A minibinder against a Clostridium perfringens glycosyltransferase domain

An arginine on one of the target's helices stood among acidic side chains of the starting binder, at the edge of a patch rich in leucine and isoleucine. The target was the glycosyltransferase subfamily 4-like N-terminal domain-containing protein of Clostridium perfringens, and the binder was a miniprotein of 71 residues.

Target sequence: MSKNILYFTRTMGMGGTENVVLQLCEIMKKNNNVVVCSCGGINVEKLNNMGIKHYTIPDIEKKDPITIILTLRMILKVIREEKIDIVHTHHRMAAFYTRLLGKKRNIRYINTCHNTFDNKKMLTKFSYKRIELIACGEMVKKTW

Starting binder: DEDEDEDEEEEEEDFKEALLNFGNEYMKMLRKEGIKFKEIKFKIEPGFYLVLNRFIDKNGNEIYKAEIIEQ

Modelled complex:
Amino acid sequence: MSKNILYFTRTMGMGGTENVVLQLCEIMKKNNNVVVCSCGGINVEKLNNMGIKHYTIPDIEKKDPITIILTLRMILKVIREEKIDIVHTHHRMAAFYTRLLGKKRNIRYINTCHNTFDNKKMLTKFSYKRIELIACGEMVKKTW
Amino acid sequence: DEDEDEDEEEEEEDFKEALLNFGNEYMKMLRKEGIKFKEIKFKIEPGFYLVLNRFIDKNGNEIYKAEIIEQ
Repeated sequence: MSKNILYFTRTMGMGGTENVVLQLCEIMKKNNNVVVCSCGGINVEKLNNMGIKHYTIPDIEKKDPITIILTLRMILKVIREEKIDIVHTHHRMAAFYTRLLGKKRNIRYINTCHNTFDNKKMLTKFSYKRIELIACGEMVKKTW
Repeated sequence: DEDEDEDEEEEEEDFKEALLNFGNEYMKMLRKEGIKFKEIKFKIEPGFYLVLNRFIDKNGNEIYKAEIIEQ
């Protein structure tokens, strides 16, 4: 059966994560409704060319409480308007947002952690402020 | 579509749940960092607030409570 899939990631700029999201969108759009949430980037044009709707949200690396609250409202609106069945997150902060949403009886939450041996990414993880303390205890979720 | 009004009520309930969960996570972070507070009030919109309270009961226990206030 067709599903409504939200790919929730940080950006649609240049990078490995963005390429994975594009590949998943291309594969899954054949039999499903696919939408993407991110703060945008150059690859939003590619999504549009594929007929995939992109919803722009604040940069999820912005961790001030007001931005988080606004982003929660925007994510919930997308989930509702698109009748989302599956939220597939591609960033630790996106996974944090899905935990805040609480149990949704008909929504499956899936997270893919895009780890590398890049020391910059490790330093970025440790440089997260108070929100990082909330997300630091989260185990890496399995990938597909 | 006739179902849009019901969807908006569900969306508001889902948002309130998410706000309370955020409030609880935010207070956990403040507690871990040793930050003491009495009340933190986030204005979502006029007349709609997320309020975080920390108080000490008669037994000396710290009590943390998140609540939605609509006026």

All structures and changes in binding described here were computed, and none was measured in the laboratory.

The arginine was the target's R80, and it met D7, E10 and E11 of the binder's first helix. Further along that helix, F15, A18, L19 and F22 covered a surface that included the target's I69, L72, L76 and L100. The binder's first strand added F42 and I44 against the target's I69, and E45 opposite its R73. Each variant was made from the running best, initially this design, and compared with it.

Edited by E25→F and I68→V, the binder was predicted to hold the target more strongly. On the helix, E25 had rested against the target's L100, whereas F25 packed on its F96. An aromatic ring plausibly suited this nonpolar surface better than a carboxylate. The binder's position 68, on the third strand, made no steady contact either way, though the mutations were not tested apart. Both were carried forward.

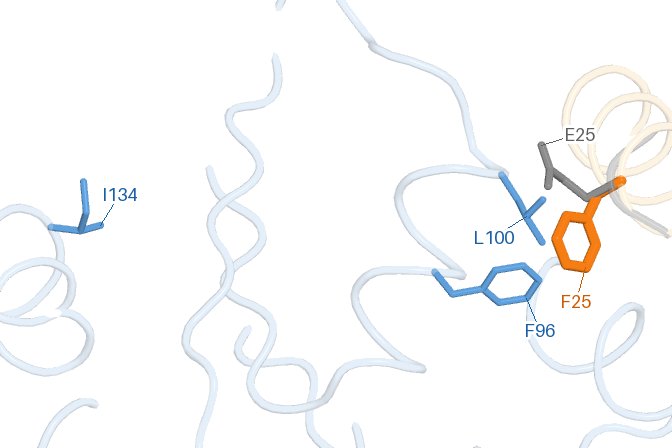
E25→F near the target's F96, L100 and I134, with the old side chain gray, the new one orange and target residues blue. The close-ups each come from a single predicted structure, whose polar contacts are dashed; the text goes by what most predictions agree on, which may be fewer bonds.

With A18→L and L19→D, predicted binding suffered greatly, and no reliable pose emerged. In the helix, A18 had fitted against the target's L72 and L101, and L19 against its I69. Leucine may have crowded the first site, or aspartate may have put a charge where water could not reach it. Neither was kept.

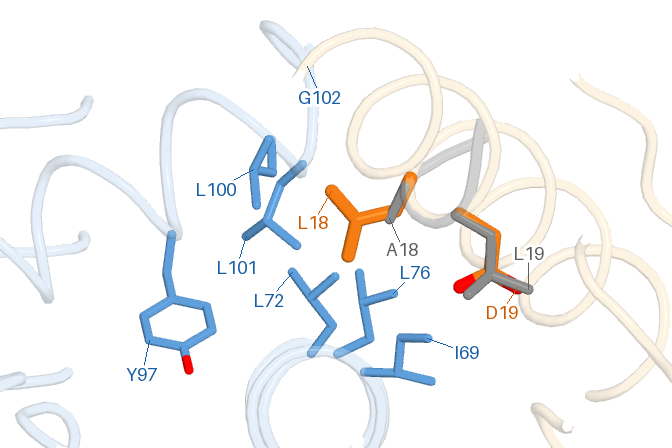
A18→L and L19→D with the target's I69, L72, L100 and L101.

The computed outcome for E6→T was a wash. Neither side chain at this early helix position made lasting contact with the target, so E6 stayed.

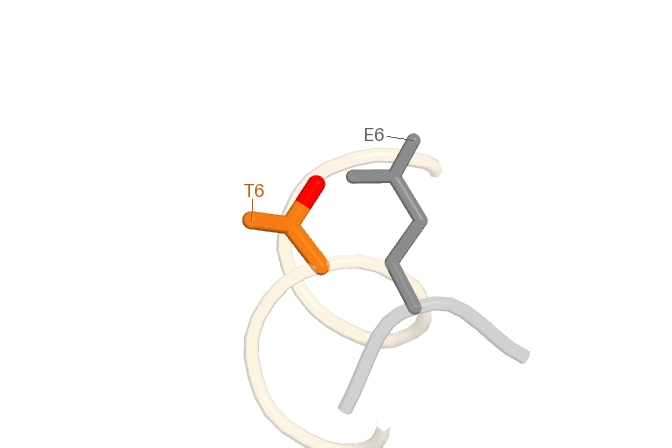
E6→T, with no target residue near enough to be drawn.

Engineered into the running best, E45→L loosened predicted binding. The strand's glutamate had formed a salt bridge with the target's R73; leucine found no steady partner, and the pose shifted. This lone mutation suggested that the charge pair helped to seat the binder, and E45 was retained.

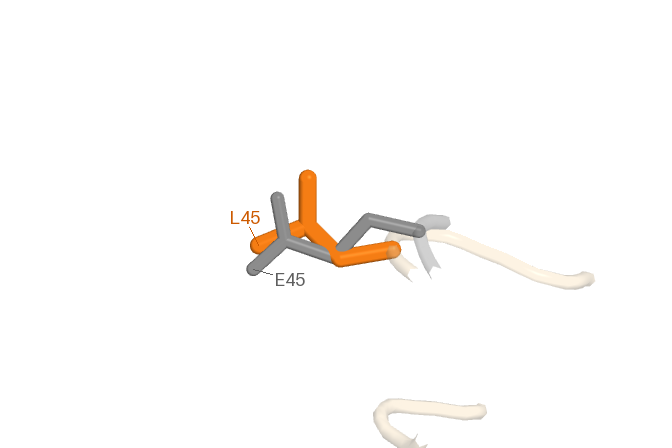
E45→L, with no target residue in drawing range.

After E11→D, D14→S and E45→R, the binder showed a loss in predicted affinity. On the helix, D11 kept its predecessor's packing on the target's R80 and formed salt bridges with R73 and R80. S14 traded packing on the target's L76 and a salt bridge with K104 for a hydrogen bond to that lysine. R45 brought positive charge close to the target's R73, the pose moved, and the binder's E10 lost its bridge to R80. Repulsion was a plausible contributor to the decline, and all three mutations were dropped.

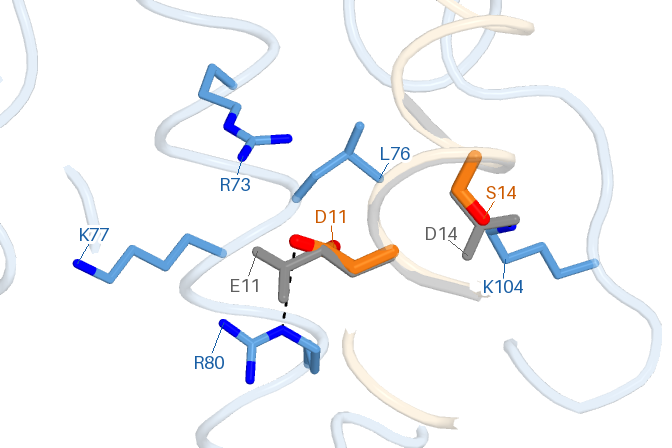
E11→D and D14→S with the target's R73, L76, R80 and K104.

The variant with E10→K, E17→N and Y26→L, modelled with the target, seemed no different as a binder. Along the helix, E10 and E17 gave up salt bridges to the target's R80 and K104 respectively, K10 lay near the like-charged K104, and L26 lost the tyrosine's contact with the target's P65. These peripheral contacts were apparently dispensable, although a shift in pose may have compensated for them. The running best stood.

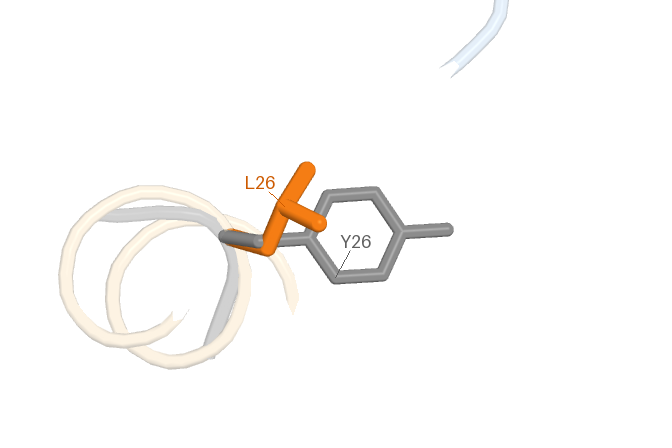
Y26→L, with no target residue close enough to appear.

Edited by D7→E, the binder was expected to bind about as strongly as before. D7, early in the helix, had held the target's R80 through a salt bridge and a backbone hydrogen bond, while the longer glutamate only grazed it. The binder's A18 also lost contact with the target's L101. Neighbouring acids may have made D7 redundant, and the mutation was not adopted.

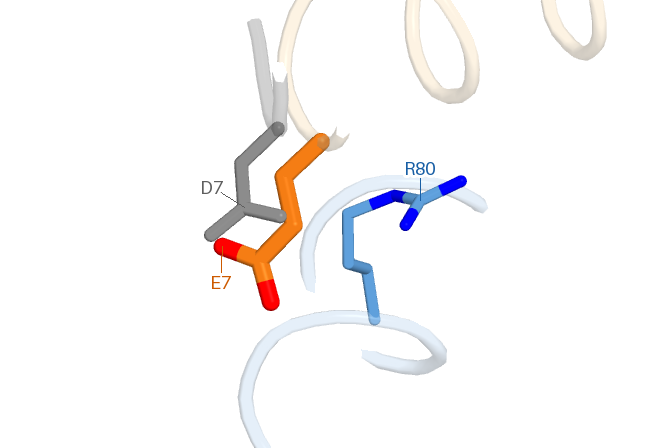
D7→E beside the target's R80.

With F15→Y, predicted binding improved. The helix's phenylalanine had packed on the target's R73 and L76. Tyrosine kept that packing, extended it to L72 and made a hydrogen bond to the backbone of the target's I69. The added hydroxyl probably anchored a ring that already fitted, outweighing the loss of the bridge between the binder's E10 and the target's R80. Y15 was carried forward.

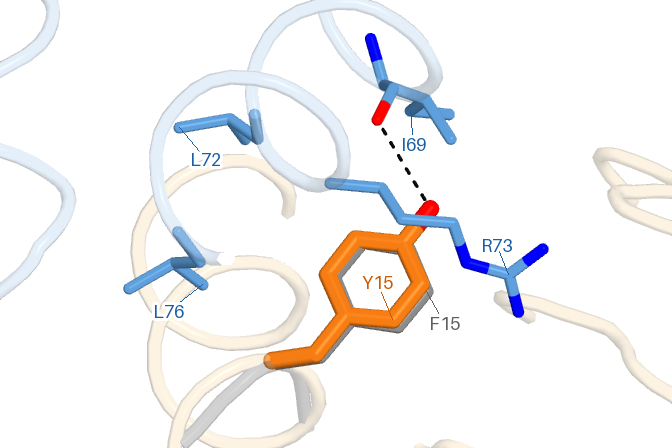
F15→Y among the target's I69, L72, R73 and L76.

The computed outcome for E11→D with E45→Q was a loss. D11 preserved the packing and salt bridge that E11 had by then with the target's R80, but Q45 merely brushed its R73. Glutamine has nearly the shape of glutamate without the charge, so the missing bridge was the likelier cause, in agreement with E45→L. Both mutations were discarded.

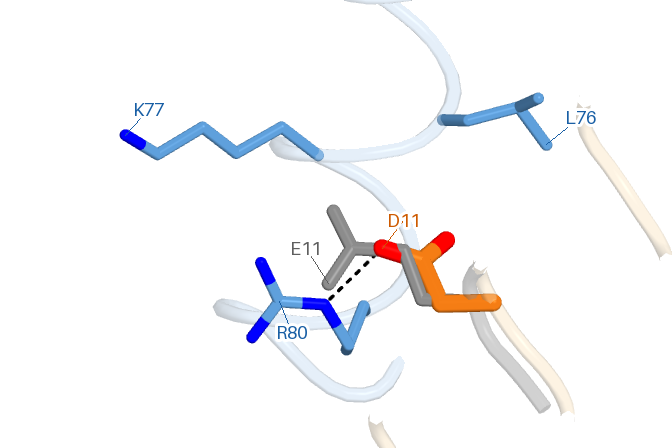
E11→D with the target's L76, K77 and R80.

Introduced together, N24→M, K28→L and K32→V tightened predicted binding. None of these positions, late in the helix, had been in steady contact with the target, and afterwards only L28 touched it, lightly, at M122. The binder's F25, however, gained packing on the target's F126. Less polar neighbours may have helped that ring settle, but no single mutation could be credited. All three joined the running best.

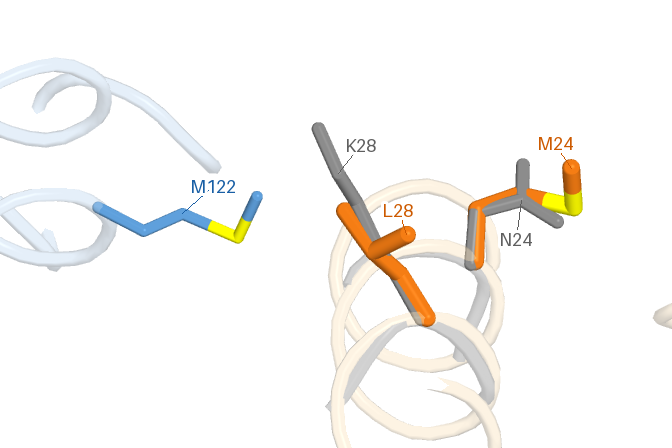
K28→L and N24→M near the target's M122.

After D7→N and A18→D, the binder showed a large loss in predicted affinity and could not be placed with confidence. D7 had by then only a marginal contact with the target's R80, whereas A18 lay against its L72 and L101. Burying a carboxylate between leucines seemed the more probable fault. The pair was rejected.

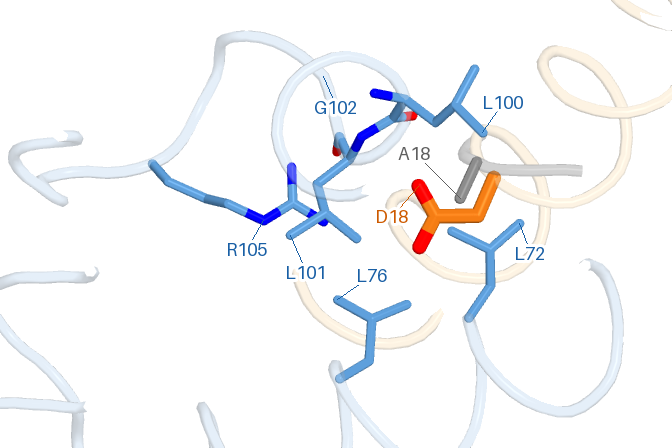
A18→D with the target's L72, L100 and L101.

The variant with D14→W, Y15→L and F22→L appeared in the model to be a far weaker binder, with no dependable pose. In the helix, D14 had packed on the target's L76 and paired with K104 and R105. Y15 had supplied its ring and hydrogen bond, and F22 had spanned the target's P65, I68, I69 and L100. Charge pairing and aromatic packing were removed at once, so blame could not be divided, and nothing was kept.

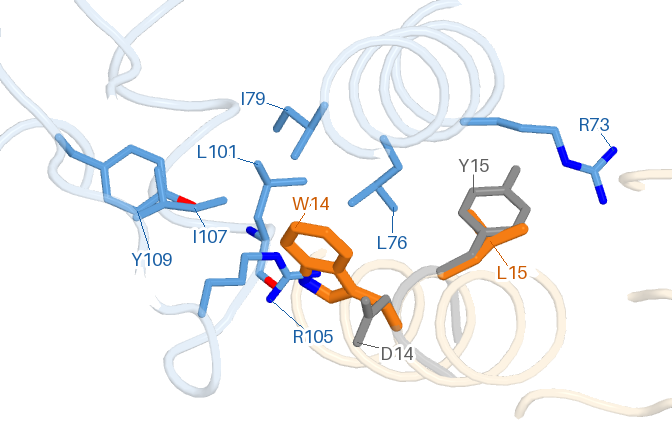
D14→W and Y15→L with the target's R73, L76, L101 and R105.

Edited by D14→Y and F22→L, the binder was predicted to bind far less strongly, again without a convincing pose. Keeping Y15 was therefore not enough. A bulky ring at 14 could have crowded the site while forfeiting the bridges to the target's K104 and R105, or leucine at 22 could have underfilled the patch around its I69 and L100. The running best was unchanged.

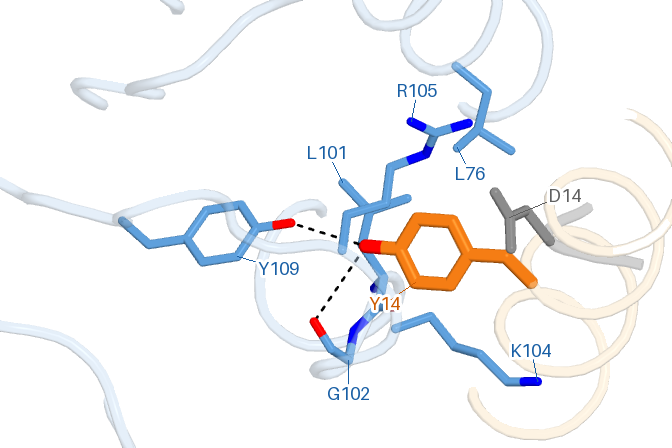
D14→Y with the target's L76, L101, K104 and R105.

With A18→R and L28→N, predicted binding suffered severely, and no trustworthy complex was obtained. L28 had only skimmed the target's M122, so suspicion fell on the long, charged arginine directed at its L72 and L101. Leucine, aspartate and arginine at 18 had all accompanied a collapse, suggesting room for only a small side chain, although each came with another mutation. A18 and L28 remained.

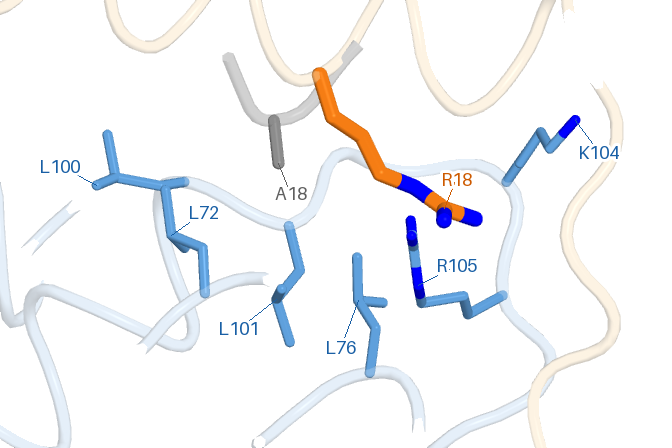
A18→R with the target's L72, L100, L101 and K104.

The computed outcome for E12→N with V32→D was a gain. Helix position 12 had no steady contact before or after. D32, unlike the valine, came just within reach of the target's K125, and the pose shifted. Attraction to the lysine may have helped, but so faint a contact did not fully explain the result. Both mutations were carried forward.

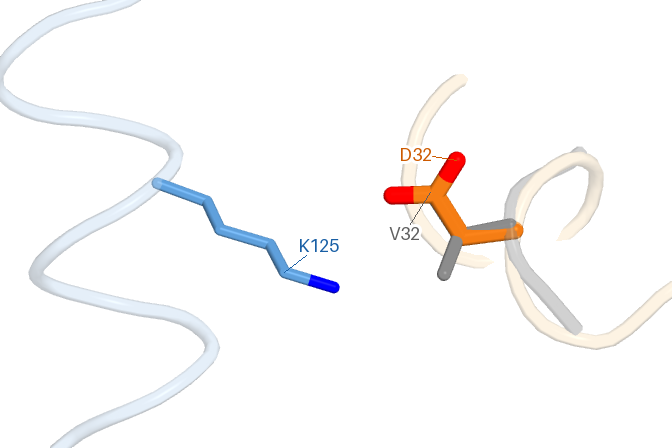
V32→D near the target's K125.

Engineered into the running best, Y15→F and K65→S loosened predicted binding. F15 packed on the target's I69, R73 and L76 but lost the backbone hydrogen bond and the contact with L72, while the binder's A18 slipped from the target's L101. The binder's position 65, on the third strand, stayed clear of the target. The result fitted the earlier benefit of the hydroxyl, and neither mutation was kept.

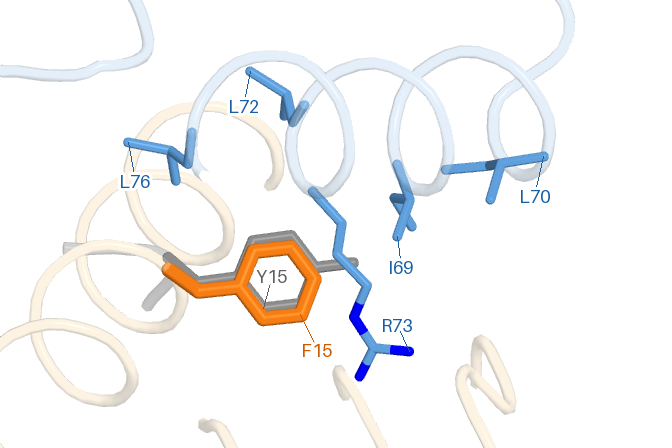
Y15→F with the target's I69, L72, R73 and L76.

The best design overall thus differed from the start by E12→N, F15→Y, N24→M, E25→F, K28→L, K32→D and I68→V. It was predicted to bind far better, through a confidently modelled interface.

Final binder: DEDEDEDEEEENEDYKEALLNFGMFYMLMLRDEGIKFKEIKFKIEPGFYLVLNRFIDKNGNEIYKAEVIEQ

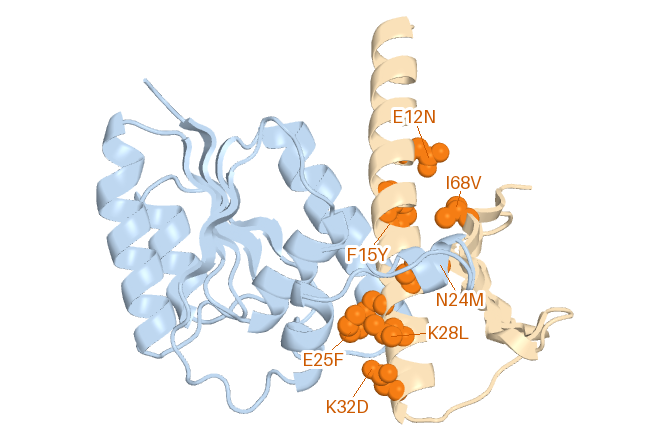
The final complex, with the target pale blue, the binder pale orange and side chains that differ from the start as orange spheres.

The predictions favored a helix presenting aromatic and small nonpolar side chains to this target. Binder position 15 was best served by tyrosine, packed on the target's L72, R73 and L76 and hydrogen-bonded to the backbone of I69. Alanine at 18 fitted against the target's L72 and L101, phenylalanine at 22 covered its P65, I68, I69 and L100, and phenylalanine at 25 reached its F96, M122 and F126. The binder's L19, F42 and I44 completed the nonpolar cover over the target's I69. Except for Y15, these preferences rested on combined mutations or on contacts alone.

At the basic rim, the predictions favored glutamate at binder position 45, opposite the target's R73, and probably a small acid at 14, while the binder's bridges from 7, 10 and 17 appeared more negotiable. They weighed against removing or reversing the charge at 45, adding bulk or charge at 18, placing an acid at 19, and combining a large ring at 14 with a smaller side chain at 22.